Mutating a nanobody against a dioxygenase ferredoxin

The target was the ferredoxin component of a naphthalene 1,2-dioxygenase/salicylate 5-hydroxylase system from Planctomycetota. The site was an acidic surface built largely from strands, with glutamates surrounding a patch of small hydrophobic side chains. All structures and binding outcomes described here were computed, and none was measured.

Target sequence: MGEWVEVATVGECPPGTLLEAVVGESIVVVANVDGEFYALDGICAHQGGPLASGDLAGCTLTCPWHGWQYDIRTGRQLLSESICQTVYRARESGGTIQIEIPAPS

Starting nanobody sequence: QVQLVESGGGLVQAGGSLRLSCAASGRTSSIYVMGWFRQAPGKEREFVAAIFWRRDFAYYADSVKGRFTISRDNAKNTVYLQMNSLKPEDTAVYYCAASELRAILPRPERWDYWGQGTQVTVSS

Folding the sequences together gives this model.
Amino acid sequence: MGEWVEVATVGECPPGTLLEAVVGESIVVVANVDGEFYALDGICAHQGGPLASGDLAGCTLTCPWHGWQYDIRTGRQLLSESICQTVYRARESGGTIQIEIPAPS
Amino acid sequence: QVQLVESGGGLVQAGGSLRLSCAASGRTSSIYVMGWFRQAPGKEREFVAAIFWRRDFAYYADSVKGRFTISRDNAKNTVYLQMNSLKPEDTAVYYCAASELRAILPRPERWDYWGQGTQVTVSS
């Protein structure tokens, strides 16, 4: 069982934008792609660059440090078949954006 | 219903240190996060650091990592910001903030309570 945590209002994250939140001990990037919200581990797998400070073009998220690119929907690095950011479930509810934080295992 | 009172600001030479305090009073049981923002003249208020009230995890802006440390004393409902290796670029009004949300949001929009601010001036 996970817990849903509010991280922004919908108005704070217009389509095509990114924002950052810290939930539990996880740094998370939240993206709005054409009204659909997605969330990934916000720390770039390469060398820890802050993905929320990067660029979002369509579904492509580009890290600001070395330009690694990820599919925002799946977390997969676009040039690798093995590198994938952790994906968090995201939803809109009651005018807010919420992220599900998994229960500790 | 929560009041935040900052103290500890002042004038300091570059390379020096200051420790800010923020005491919370009122209905403090609703607070999940406390932290600090700062605003230099002509600039937007920016995130500095925050700490969860009920877990030992803190988050820092990149510009202050390694130089600033946030800590808390739950018995006194107080957070501290230890600022070391101060630079002229750290000159700003520092604001204590508290949030009822269970996330640290490194932007000012969703913080519920704010102090009046304390001036920190770092001379070169």

Numbering runs sequentially along each chain, without an antibody scheme. The nanobody approached the site through CDR2 (around positions 52 to 59) and CDR3 (around 100 to 111). Each variant was made from the best design so far, the incumbent, and compared with it. Mutations always refer to the binder.

1. The first variant combined R102L, I104L and L105T in CDR3. R102 formed a salt bridge with target E3, I104 lay against target V22 and shared a backbone hydrogen bond with it, and L105 rested on target V7 and A21. With these mutations, predicted affinity fell sharply. No reliable pose emerged, so new contacts could not be assigned. Removing a charge pair while reshaping the hydrophobic contacts was plausibly too much.

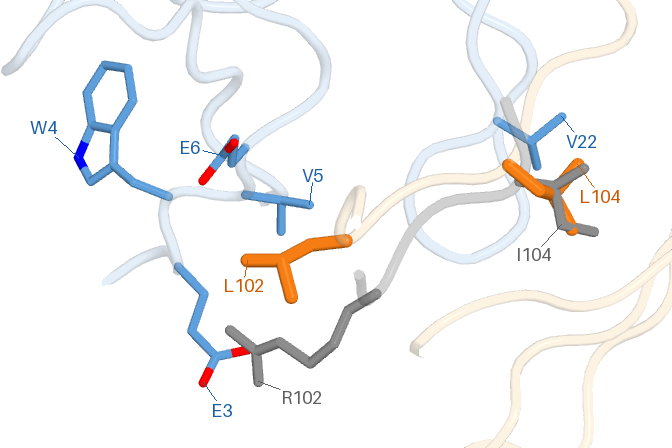
R102L and I104L near target E3, V5 and V22, with old side chains in gray, new ones in orange and target residues in blue. Each close-up shows one of several predicted models, with close polar atoms joined by dashes; the text follows the consensus of the predictions, so the two can differ.

2. F57L, R102Y, I104M and P106R altered the side chains lying on target V22 and E25, on E3, on V22 and on E20, respectively. The predicted outcome was a large loss of affinity, and the complex could not be modelled with confidence. Arginine might seem a natural partner for target E20, but any benefit was hidden among the other changes.

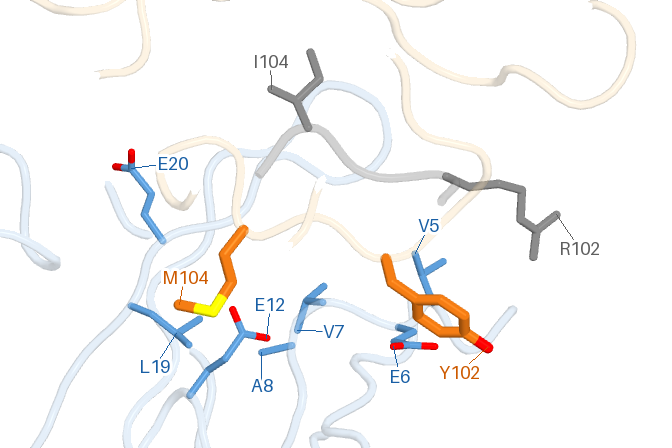
I104M and R102Y with target V5, E6, V7 and E20.

3. I104L and L105T were tried without the mutation at 102, changing the residues that covered target V22, V7 and A21. This variant looked like a much worse binder in the model, again lacking a convincing pose. Keeping R102 was therefore not enough. Leucine branches differently from isoleucine, and threonine brings a hydroxyl to a nonpolar patch; either could have spoiled the fit.

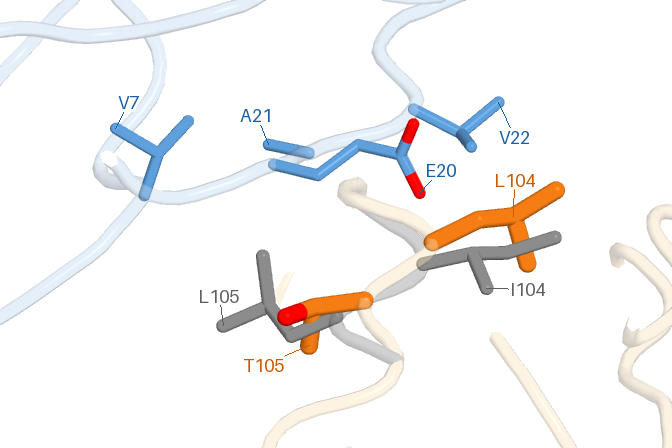
I104L and L105T with target V7, A21 and V22.

4. Next came F57Y, E109Y and R110L. F57 lay on target V22 and E25, E109 sat near the like charge of target E12, and R110 paired with target E6 while touching T9 and E12. Our calculations indicated that the set strongly disfavored complex formation, leaving the binder's position uncertain. Losing the R110 charge may have outweighed any relief of repulsion at 109.

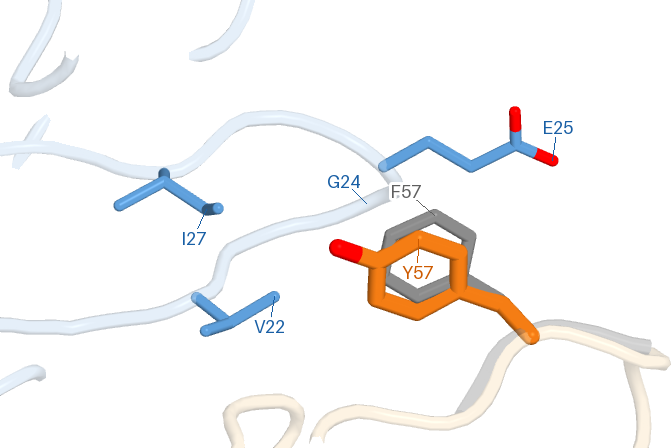
F57Y with target V22, G24, E25 and I27.

5. I104R, P106H and R107K changed the contacts with target V22 and E20, along with a well-connected arginine. R107 hydrogen-bonded to the target backbone at V7 and E20, paired with E12 and leaned on L19. Per the model, recognition was probably severely impaired, and no dependable complex formed. Lysine keeps the charge but lacks arginine's broad array of donors, and a charge at 104 may have suited the valine opposite poorly.

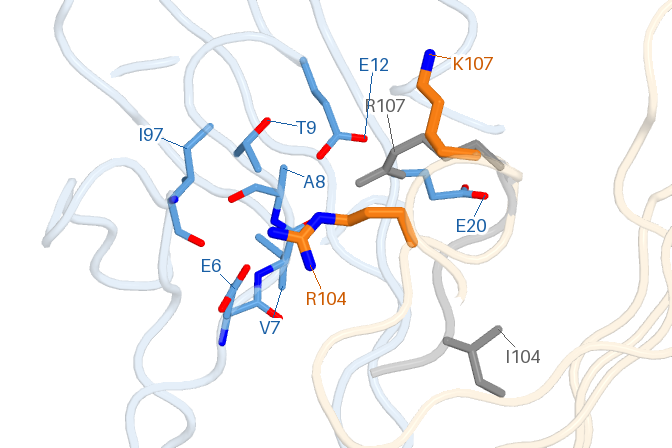
I104R and R107K with target E6, V7, E12 and E20.

6. R102Y and I104T replaced the partners of target E3 and V22. With this pair, computed affinity dropped steeply, and the docking was unresolved. Threonine retains isoleucine's beta branch but is smaller and more polar, while tyrosine cannot form a salt bridge, so both were suspects.

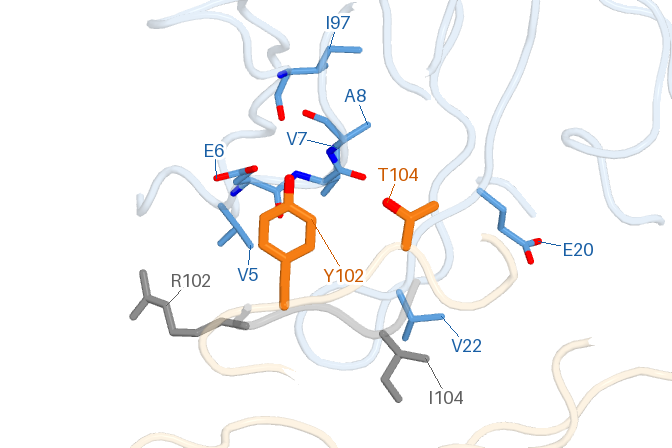
R102Y and I104T with target V5, E6, E20 and V22.

7. Y59K and A103H involved both loops. Y59 hydrogen-bonded to target E20 and covered V22 and I27, whereas A103 only grazed target V5 to V7, V22 and V23. The prediction was a major loss of affinity, with no trustworthy pose. Lysine gave up the aromatic face, and an alanine with so many near neighbors may have had little room to grow.

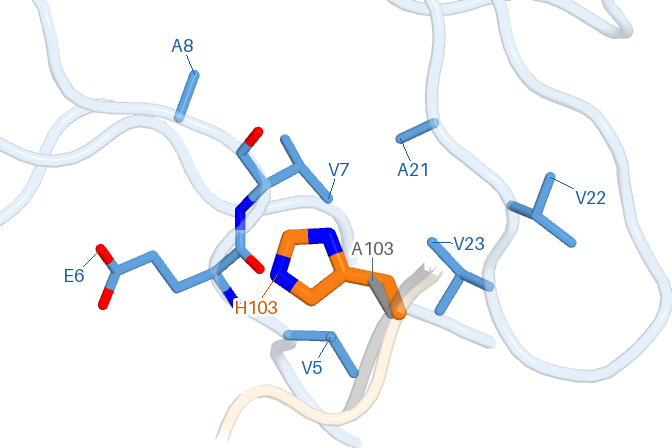
A103H with target V5, E6, V7, V22 and V23.

8. F52K, R55G and F57L were confined to CDR2. Both phenylalanines rested on target V22, F57 also reached E25, and R55 brushed target G24 and E25. The modelled variant looked far weaker than the incumbent and found no settled orientation. An intact CDR3 apparently could not compensate, perhaps because V22 had lost much of its aromatic cover.

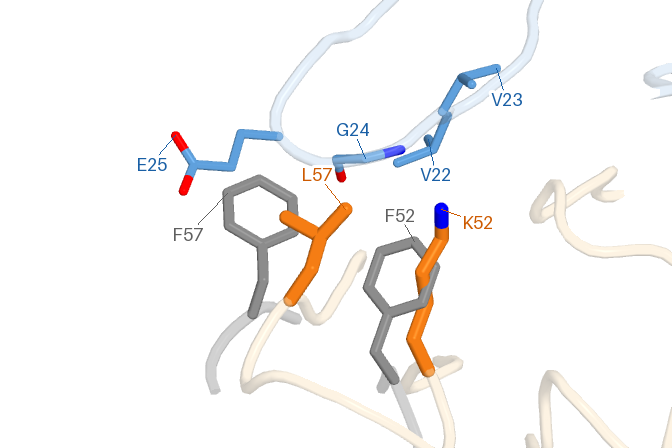
F57L and F52K with target V22, V23, G24 and E25.

9. F52T, R102K, L105W and E109N changed the residues facing target V22, E3, V7 with A21, and E12, respectively. The calculations weighed heavily against complex formation and gave no credible pose. Tryptophan may have been too bulky for the leucine's space, or threonine too small to replace a ring.

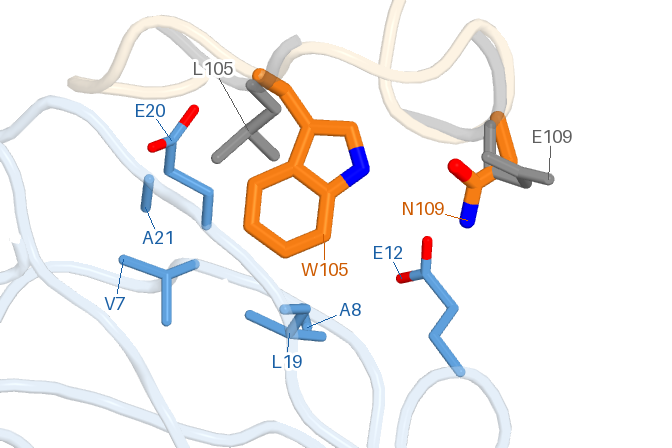
L105W and E109N with target V7, E12 and A21.

10. A103Y and I104M altered the alanine skimming the target strands and the isoleucine on target V22. Per the model, recognition probably suffered badly, with no pose firm enough to interpret. Crowding at 103 would fit both this result and variant 7, although neither isolated it.

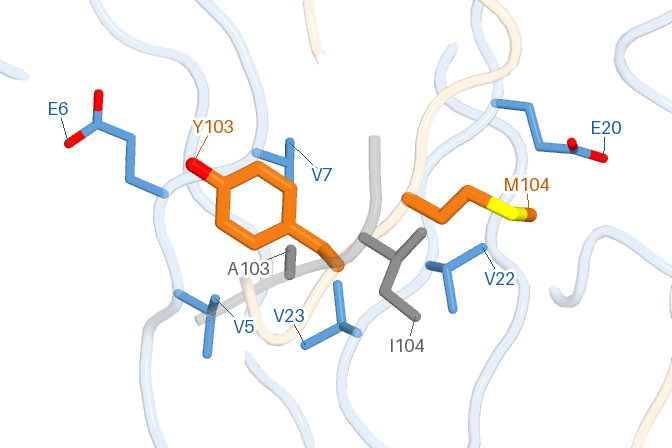
A103Y and I104M with target V5, V7, V22 and V23.

11. R102K and L105V changed the salt-bridge partner of target E3 and the leucine on target V7 and A21. With these mutations, predicted affinity rose, and the variant became the incumbent. K102 kept the salt bridge with less packing, and V105 touched V7 but no longer A21. Binder R107 exchanged its E12 salt bridge and its bonds to the V7 and E20 backbone for bonds to the target backbone at E12 and L18, while binder R110 gained contact with target A8. A smaller nonpolar residue may have let the loop reseat, but the two mutations could not be separated.

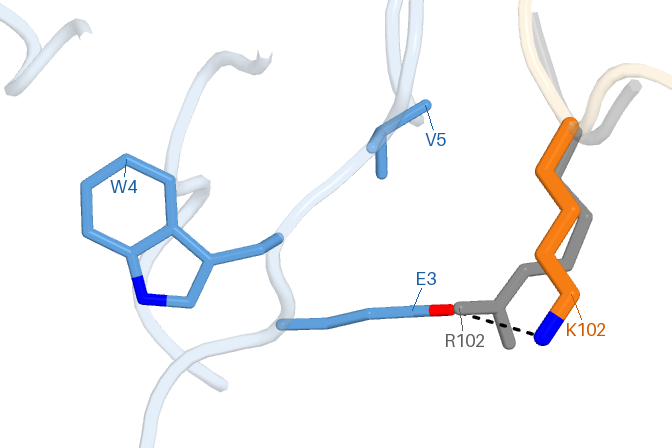
R102K with target E3, W4 and V5.

12. F57R, L101F, I104R and P106E replaced side chains lying on target V22 and E25, on E6, on V22 and on E20, respectively. The expected outcome was a steep loss of affinity, and the binder could not be placed reliably. Charges around V22, or a glutamate facing target E20, were plausible causes.

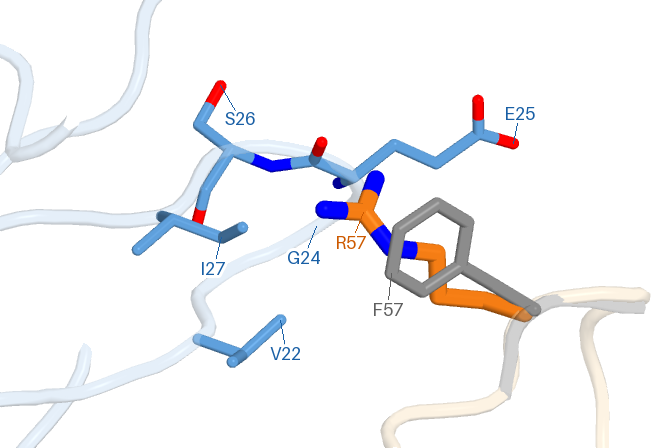
F57R with target V22, G24, E25 and I27.

13. R55I and L101R changed residues that rested on target G24 and E6. In the model this looked like neither a better nor a worse binder, and the incumbent stayed. R101 formed a salt bridge with E6, while I55 made only glancing contact with G24 and E25. Binder V105 reached target A21, and binder R110 bonded to the target backbone at V7. Gains and losses may have cancelled, or an exposed salt bridge may have been worth little.

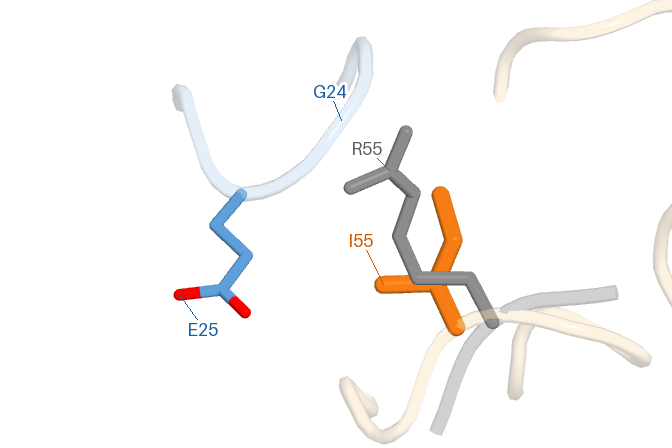
R55I with target G24 and E25.

14. Y32N in CDR1 was combined with F57Y and E100R. Only F57 had steady contacts, on target V22 and E25. Our calculations indicated that the set favored complex formation, and it was carried forward. Y57 kept the same partners, N32 and R100 made no lasting contact, and binder R110 gained a hydrogen bond to the target backbone at V7. These contacts hardly explained the gain, though reversing a negative charge could help near an acidic surface. F57Y was evidently tolerable here, which pointed toward the other mutations in variant 4.

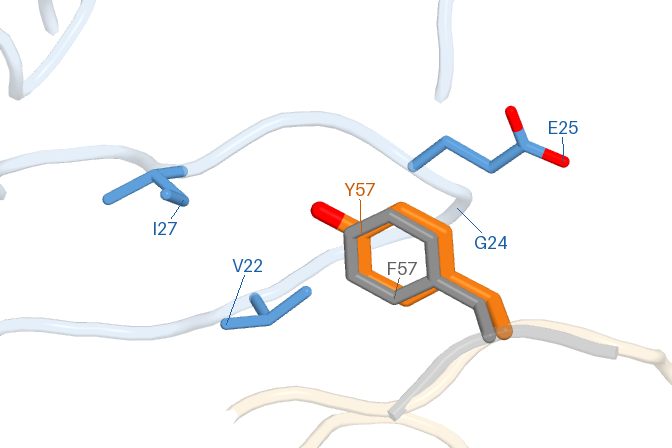
F57Y with target V22, G24, E25 and I27.

15. F52Y and W111Y accompanied the reversions Y57F and K102R. F52 lay on target V22, Y57 on V22 and E25, and K102 paired with target E3; W111 had no steady contact. Per the model, recognition was probably enhanced, and this variant took over as incumbent. Y52 hydrogen-bonded to the target backbone at V22 and G24 and rested on G24. R102 kept the salt bridge, packed against target E3 and V5, and bonded to the W4 backbone. F57 retained its partners, and Y111 stayed off the target. Binder R107 returned to its original bonds, and R55 left target G24. The added backbone hydrogen bonds offered a likely explanation, without crediting any single mutation.

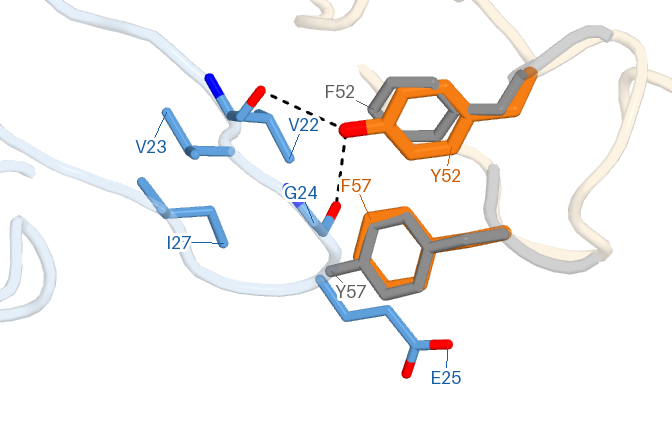
Y57F and F52Y with target V22, G24, E25 and I27.

16. Y52T, F57S, I104Q and P106I replaced the residues gathered along target E20, V22, G24 and E25. With them, predicted affinity fell drastically, and no clear binding mode remained. Small or polar replacements probably stripped the cover from V22, and losing proline may have loosened CDR3.

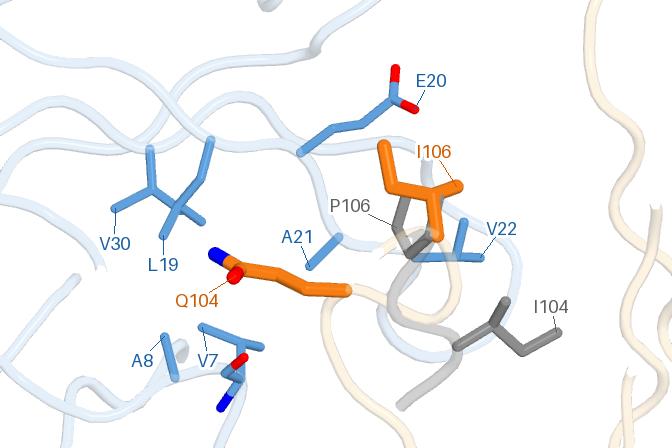
I104Q and P106I with target E20, A21 and V22.

17. L101N, R102L, I104F and R110W all lay in CDR3. L101 touched target E6, R102 engaged E3 to V5, I104 lay on V22, and R110 now paired with both E6 and E12. The predicted result was a large loss of affinity, without a usable pose. Removing both arginines probably cost much of the charge complementarity.

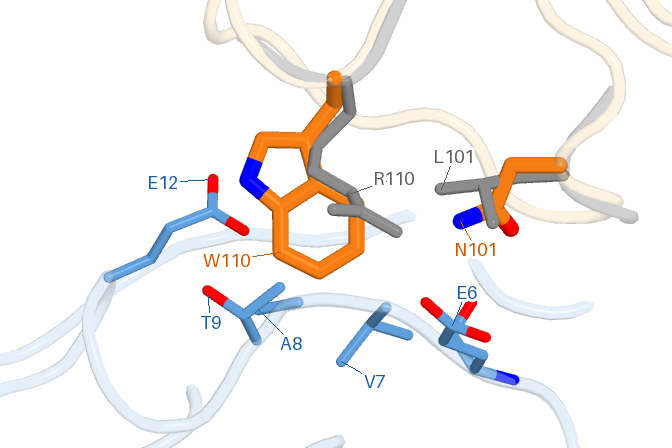
R110W and L101N with target E6, A8 and E12.

18. R55N, Y59F, I104Y and P106L came together. R55 by now formed a salt bridge with target E25, Y59 hydrogen-bonded to target E20, and I104 and P106 rested on V22 and E20. The variant was predicted to be a far poorer binder, and its placement was uncertain. The lost polar contacts, or added bulk at 104 and 106, could have been responsible.

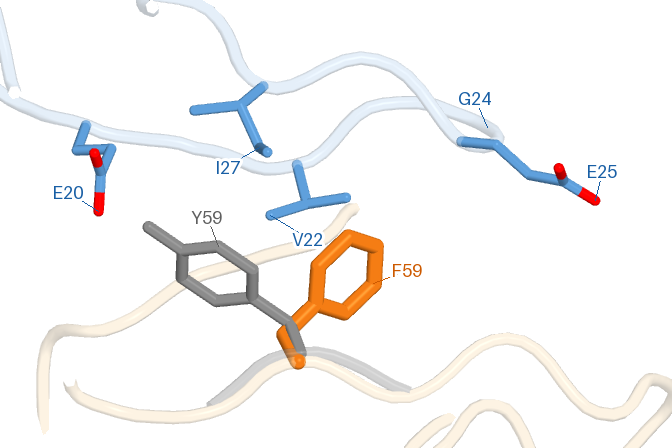
Y59F with target E20, V22 and I27.

19. Y52I, L101G and V105T changed the tyrosine bonded to the target backbone at V22 and G24, the leucine on target E6 and the valine on target V7. The calculations strongly disfavored the complex and produced no secure pose. Isoleucine cannot make the hydroxyl's bonds, glycine offers no side chain, and threonine makes a valine-shaped contact polar; any of these might have contributed.

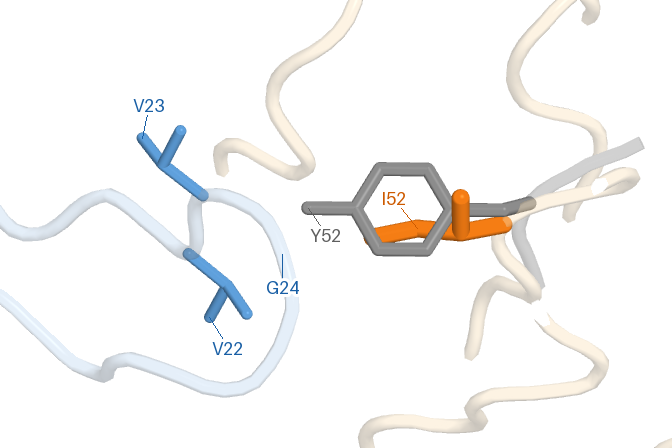
Y52I with target V22, V23 and G24.

The best design overall was variant 15, carrying Y32N, F52Y, E100R, L105V and W111Y relative to the start. It was predicted to bind far better than the starting nanobody, although its modelled interface was only moderately confident.

Final nanobody sequence: QVQLVESGGGLVQAGGSLRLSCAASGRTSSINVMGWFRQAPGKEREFVAAIYWRRDFAYYADSVKGRFTISRDNAKNTVYLQMNSLKPEDTAVYYCAASRLRAIVPRPERYDYWGQGTQVTVSS

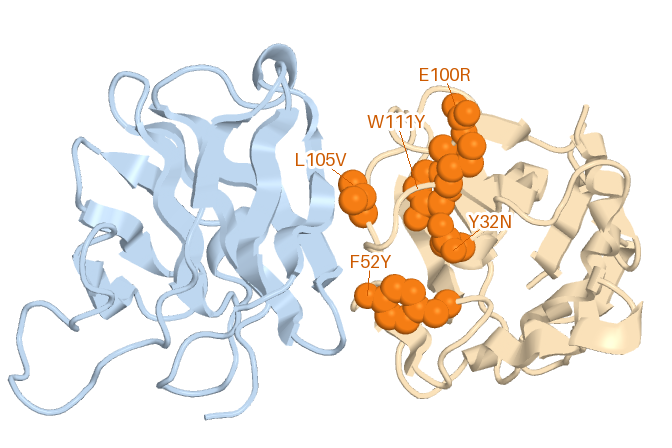
The whole final complex, with the target in pale blue, the binder in pale orange and side chains that differ from the start as orange spheres.

The predictions favored a close nonpolar fit over target V7 and V22, bordered by positive charge. In CDR2, that meant aromatic rings at 52, 57 and 59, with tyrosine at 52 reaching the target backbone and tyrosine at 59 bonding to target E20. In CDR3, it meant a small A103, isoleucine at 104, a compact nonpolar residue such as valine at 105, and proline at 106. Every variant that changed I104 fared badly, although none changed it alone.

Around this core, the favored design set R102 against target E3, R107 against E12 and the nearby backbone, and R110 against E6 and E12. Lysine was workable at 102, and positions 55 and 101 tolerated some change. The predictions argued against bulk at 103, threonine or tryptophan at 105, nonaromatic replacements for the CDR2 rings, and loss of the CDR3 positive charges. Because mutations always came in groups, these preferences remained inferences about individual positions.